Side-chain changes in a minibinder against a bacterial enoyl-CoA hydratase

The target is a bacterial short-chain enoyl-CoA hydratase, or possibly one domain of it: MRKETKTVLYQQENAVALLTINRPTVLNALNRQVFHDLESLFDQIAVDESVGAVVITGAGEKSFVAGADIAEMAQYTPLEARAFAQQGQRVFSKMEKIPQPVIAAIQGYALGGGCELALACDIRYGSPKAKLGQPEVNLGVLPGFGGSQRLPRLIGKGRASELLLTGDIIDSTKPFALACLTKSSP

The starting binder has 66 residues: MDVDIIFDGDGTKSEFREALRDAFENWAKKKGIKMTARYDKILDEIVDIIDKFFKEMKKKDGEFRR

Co-folded model of the target and the binder:
């Protein structure tokens, strides 16, 4: 059976590559195919001299990426789950290493793996509806794609520990800069 | 202090551009890259794409709120 819709859409406007995660009916949840498409596109972009920057977003109004695809993960053996986590970590690490700046345009929920994707970008720009967080910690699950390492580097160990331990959501009423200044540990 | 998350407010496109430029300068400094005229042009292109995207979302949300 032939796939008729790509899970990551690619458009280039002048020097900017726009990547759109296109699974809006499942809130753009990350699965193996999304990671495969992202990896392929980033490999292509890394060597494309016509591309000076990358913007990544999610299709639809509700979510940037609302996490990993739970339905798909429920079918995994332990080896498959490990391979999936390794795939995600590899793709996000690759995003960090391309020569172009990567900007997350966050129109809504960036939760769990979606928060980790946003953290792997160089710059995060959120709409008034943007909400970021790692709520899976309330289920006893640690971030699987490297968020526990990236978040402390971005906002400091104290604030990162608070988010990881509580699963709190960050939105436009509570900007990171202001929250970092008022609650900084170091 | 490095702030890597920019929340869109009710500001103008010019205010958005300046906030994004600050983030780009921090990124370039971290990478050891000089901000050149090429990056100013790329910055304008990014601002246009994101501004258009968020305005279309805001327009659709307002039309279907009722």

All structures and binding effects described here are computed, and none has been measured in a laboratory.

The first mutant combines F7→R and D8→A in the binder's N-terminal loop with I42→N in helix 2, and it scores below the starting design. F7 rests against the target's G126, A130, D171 and S172, whereas arginine only grazes the surface. A8 keeps the backbone hydrogen bond to target G126 but cannot make aspartate's side-chain bond to Y125. N42 stays beside target G52. Any of these changes could carry the cost, and the start remains the working design.

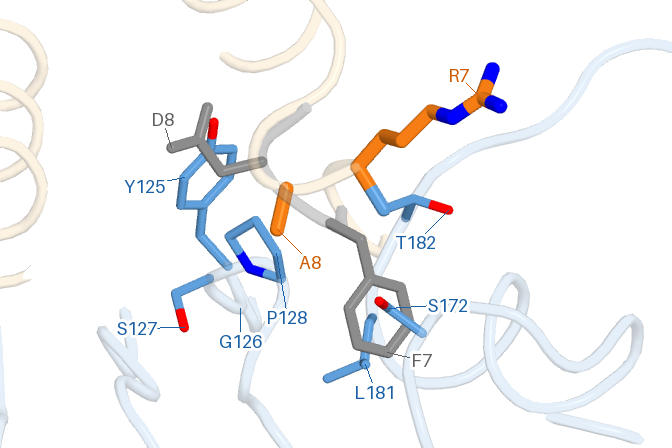
F7→R and D8→A near target Y125, G126 and S172, with old side chains gray, new ones orange and target residues blue. Each close-up shows one of several predicted models, with close polar atoms joined by dashes; a bond that most other predictions lack is treated as absent in the text.

D2→N, D8→P and D61→M together are predicted to be tolerated, without improving on the working design. Proline lies along target Y125 to P128 but gives up the hydrogen bonds of D8. In helix 2, M61 trades a salt bridge with target K129 for contact with target E61, while N2 has no lasting partner. These polar links appear dispensable, or else the new contacts offset their loss.

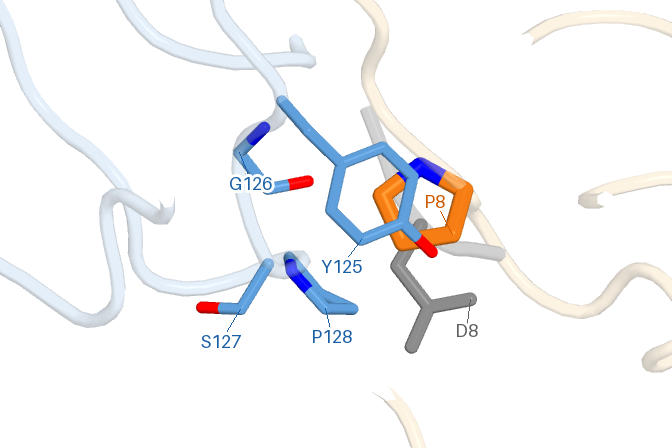
D8→P beside target Y125, G126, S127 and P128.

The mutant with F24→M, K52→R and R65→N is predicted to bind more tightly. In helix 2, R52 forms a salt bridge with target E13, where lysine had no steady partner. In helix 1, M24 keeps only I123 of the target trio P101, I103 and I123 that phenylalanine touched, but binder L20 now reaches I123 too. Position 65 stays clear of the target. The salt bridge is a plausible source of the gain, though it is not tested alone. All three changes enter the working design.

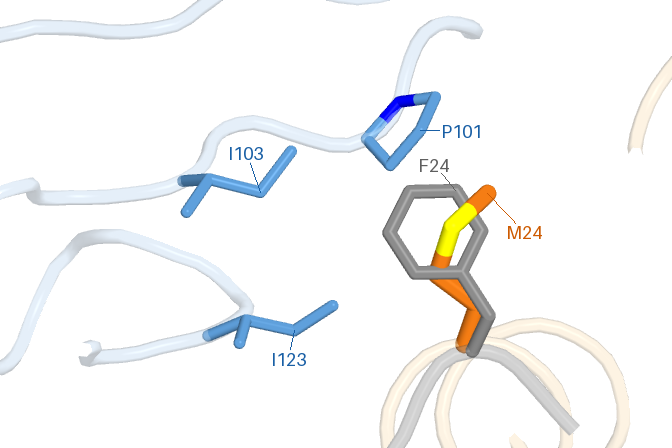
F24→M near target P101, I103 and I123.

F7→Y, I42→R and F54→L give a mutant that scores far below the working design. In helix 2, F54 spans target A105 to Q107 and Y125 to S127, while the smaller leucine reaches only Y125. R42 brings a charge against target G52 and A53. The binder shifts, and Y7 takes over the backbone bond to target G126 from D8. Losing the broad ring at position 54 may help unseat the binder.

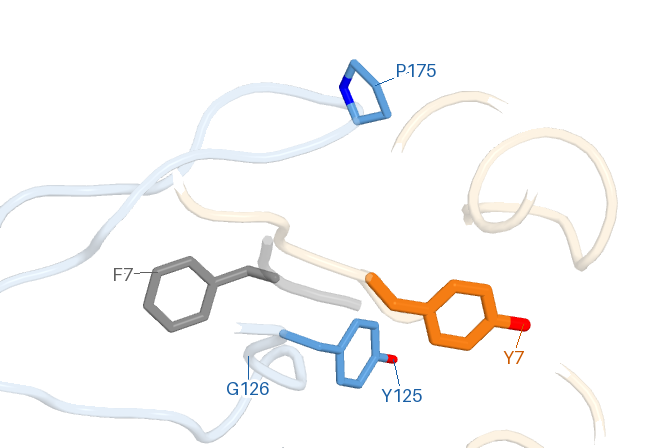
F7→Y near target Y125, G126 and P175, with the old binder laid onto the new pose.

With F7→M, K31→A and M57→I, predicted binding is essentially unchanged, and the working design stays. M7 only brushes target Y125, and binder I6 loses its backbone bonds to target R124 and G126. A31, in helix 1, drops lysine's hydrogen bond to the backbone of target E96. I57, in helix 2, keeps target E61 but loses Q107. Binder I46 regains contact with target V55, yet the contacts hardly explain why so many losses cost so little.

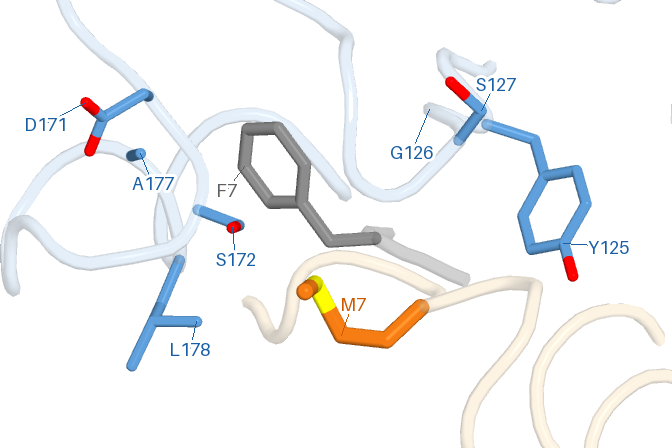
F7→M near target Y125, G126, D171 and S172.

The combination W27→Q, I42→E and F54→Q is predicted to be severely damaging. The mutant cannot be placed on the target with confidence, so its contacts are unknown. In the working design, W27 of helix 1 covers target Q100, P101 and D122, I42 meets A15 and G52, and F54 bridges two strands. Making all three polar probably removes too much of the binder's nonpolar surface.

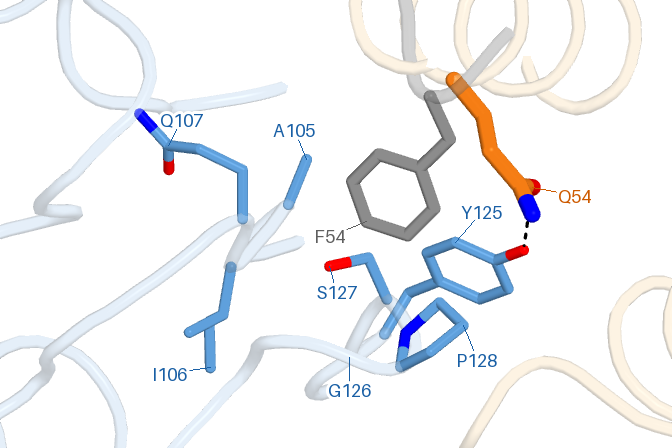
F54→Q with target A105 to Q107 and Y125 to P128.

A mutant carrying F16→Q, I50→L and D61→S is expected to be a stronger binder. In helix 1, Q16 donates or accepts a hydrogen bond with target Y125, which phenylalanine simply leaned against, while binder D8 loses its own bond there. In helix 2, L50 keeps Y125 but leaves target V55 and A105, as binder I46 and F53 pick up I103 and A105. S61 gives up the K129 salt bridge. The gain may come from the new hydrogen bond, the repacking or both. All three changes are carried forward.

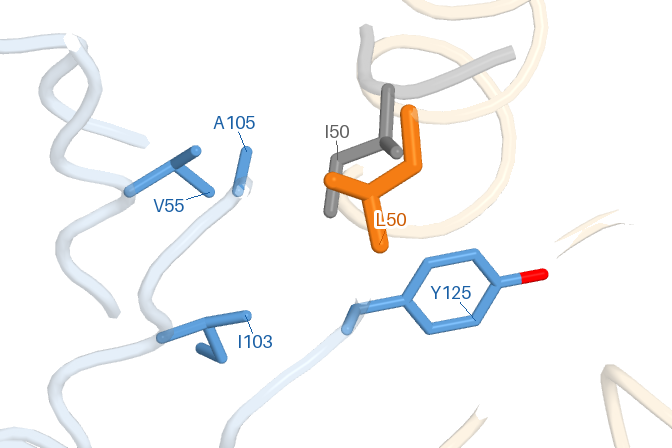
I50→L among target V55, I103, A105 and Y125.

M1→D, V3→I and F7→Q, all in the N-terminal loop, score level with the working design and are not kept. D1 and I3 make only glancing contacts with target P186 and R124. Q7 skims the surface around target G126 and S172, where phenylalanine sat more firmly. An aromatic ring at position 7 therefore seems optional.

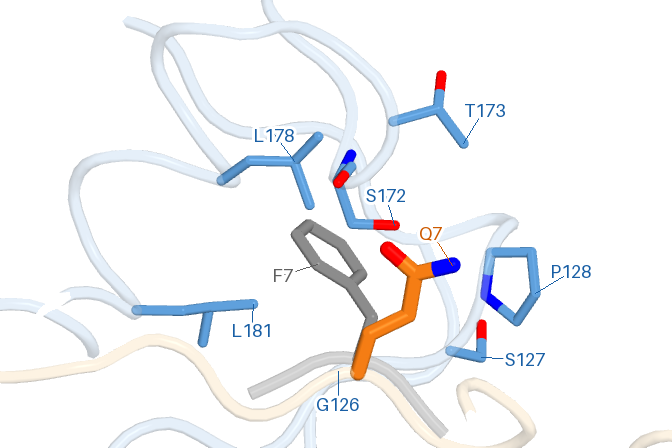
F7→Q near target G126, P128, S172 and T173.

F7→Q returns with N26→L and I49→L, and this mutant is also predicted to be tolerated, with no gain. Q7 again makes only light contact, and position 26 in helix 1 has no target partner as either residue. In helix 2, L49 leaves target E13, keeps V16 and adds L18 and V55. This nonpolar patch appears to accept either isoleucine or leucine.

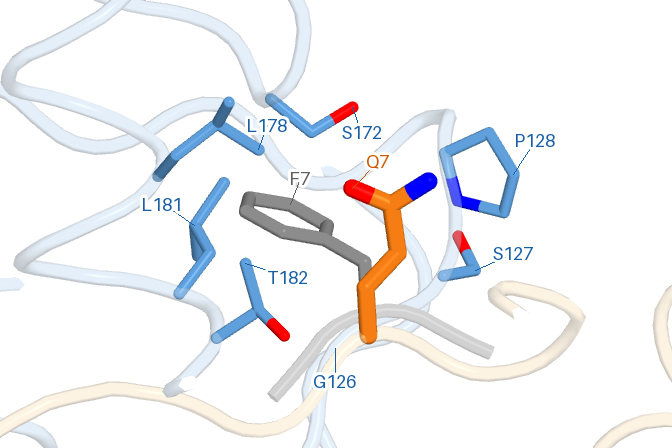
F7→Q near target G126, S127, P128 and S172.

Making I5→V, A23→F and R38→I is predicted to destabilize the complex. I5 nestles against target R124 and L132, while valine, one carbon shorter, loses L132 and only grazes R124. F23 in helix 1 adds bulk but touches just I123, as alanine did. In helix 2, I38 cannot replace arginine's hydrogen bond to the backbone of target E49. Poorer filling at position 5 is one possible cause.

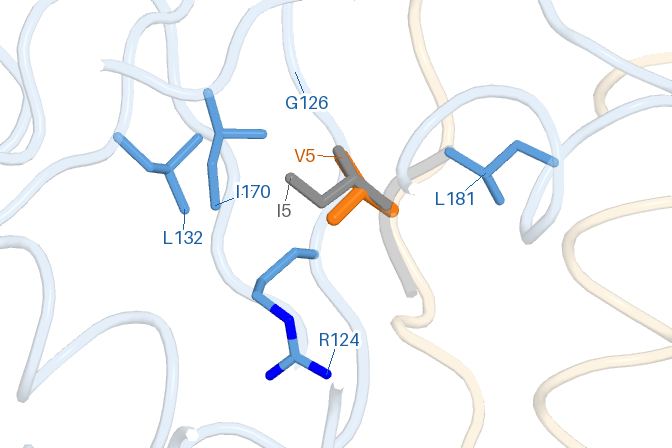
I5→V near target R124, L132 and L181.

The mutant with I5→H, F7→M and K31→L is expected to be a weaker binder. The pose moves and the loop slips along the target strand, so that H5 makes the backbone bonds to R124 and G126 that belonged to binder I6. M7 moves onto target Y125, and L31 loses lysine's bonds to the backbone of E96 and I98. Since F7→M and the loss of K31 were tolerated earlier, suspicion falls on histidine, a polar ring in an aliphatic side chain's place.

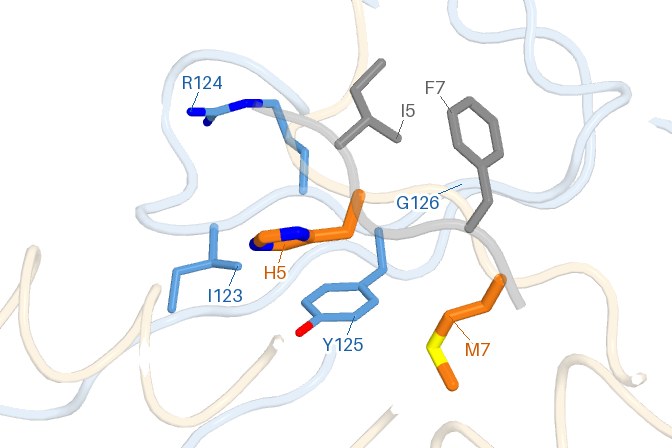
I5→H and F7→M along target I123 to G126, with the old binder laid onto the new pose.

W27→Q, E45→H and F54→G yield a mutant predicted to bind more weakly. Q27 stays against target P101 and D122 and hydrogen-bonds to the backbone of P99 and Q100. In helix 2, H45 remains by target N14 but loses glutamate's bond to the A15 backbone. G54 has no side chain to fill phenylalanine's place, and glycine also tends to loosen helices. The new polar bonds apparently cannot make up for these losses.

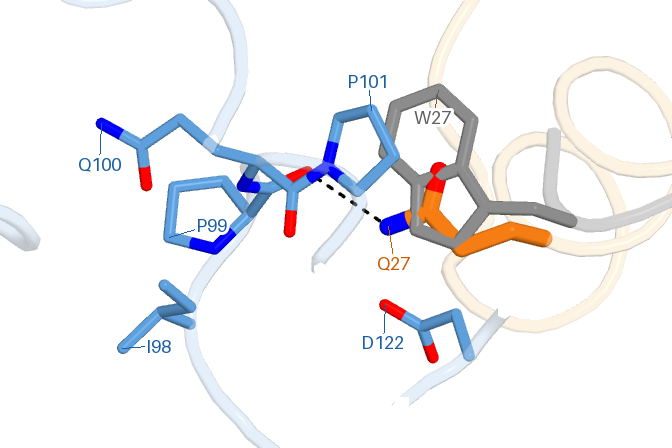
W27→Q beside target P99, Q100, P101 and D122.

The changes Q16→V, W27→I and K60→H score below the working design. Binder V16 touches target Y125 but cannot hydrogen-bond to it, although binder D8 resumes that role. I27 keeps target P101 and D122 and exchanges Q100 for I123. H60, in helix 2, meets target E61 as lysine did. With F54 intact here, the result hints that the glutamine at 16 or the broad tryptophan ring matters too.

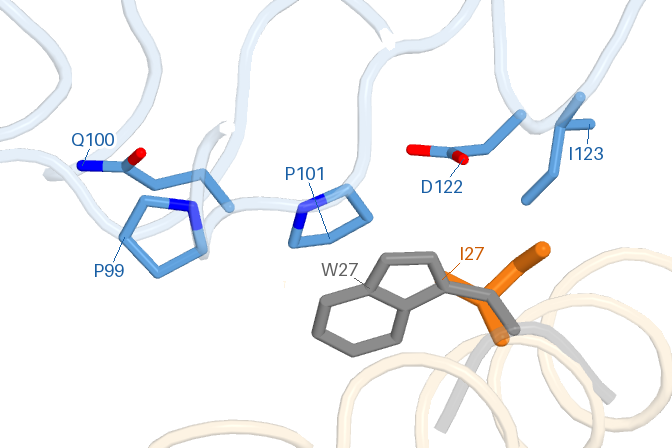
W27→I near target Q100, P101, D122 and I123.

Together, D8→L, I42→Q and F54→Y are predicted to be damaging. L8 preserves the backbone bond to target G126, and Q42 still sits by G52. Tyrosine adds just a hydroxyl to phenylalanine, yet Y54 leaves the site between target A105 and S127 and touches P128 instead. The site may lack room or a partner for that hydroxyl. Binder Q16 also loses its side-chain bond to Y125.

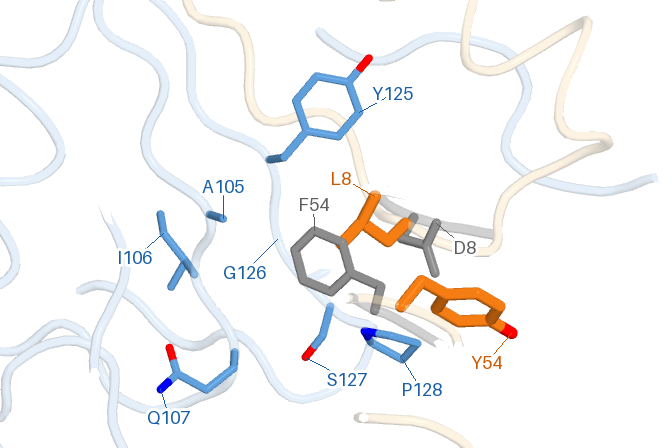
F54→Y and D8→L near target A105 to Q107 and Y125 to P128.

The mutant with D4→E, R38→K and D48→G shows no predicted change in binding and is not adopted. In the loop, E4 keeps the backbone bond to target R124, which needs no particular side chain. K38 loses the bond to target E49, while G48 in helix 2 removes a negative charge near target E13. These effects may each be small, or they may cancel.

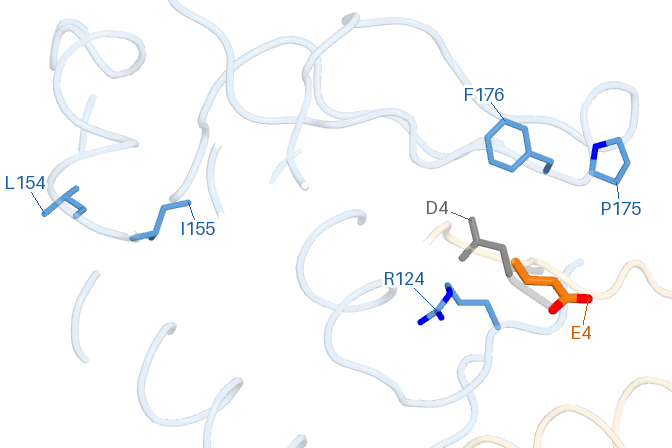
D4→E near target R124, L154 and I155.

The best design overall carries F16→Q, F24→M, I50→L, K52→R, D61→S and R65→N. It scores above the start, and its interface is predicted with confidence.

Its sequence is: MDVDIIFDGDGTKSEQREALRDAMENWAKKKGIKMTARYDKILDEIVDILDRFFKEMKKKSGEFNR

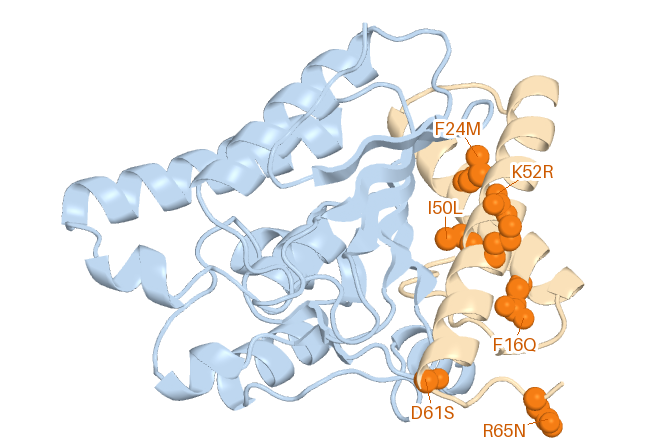
The final complex, with the target pale blue, the binder pale orange and side chains that differ from the start as orange spheres.

The predictions favor a binder built around the target strand from I123 to G126, with the backbone of loop residues 4 to 8 paired along it and nonpolar helix faces covering the neighboring sheet. They favor phenylalanine at binder position 54, tryptophan at 27 over target P101, and isoleucine at 5 and 42. Every mutant that replaces one of these scores lower, though always with other changes present. Aliphatic side chains at 46, 49 and 50, along with F53, complete the nonpolar face.

Around that face, the predictions favor glutamine at 16 to bond with target Y125 and arginine at 52 to pair with target E13, each gained as part of a group. Position 7 can take glutamine or methionine, and the polar contacts of 31, 38 and 61 appear negotiable. The changes to avoid are those that shrink F54 or make it polar, remove the W27 ring, shorten I5 or give it a polar ring, or put a polar or charged side chain at 42.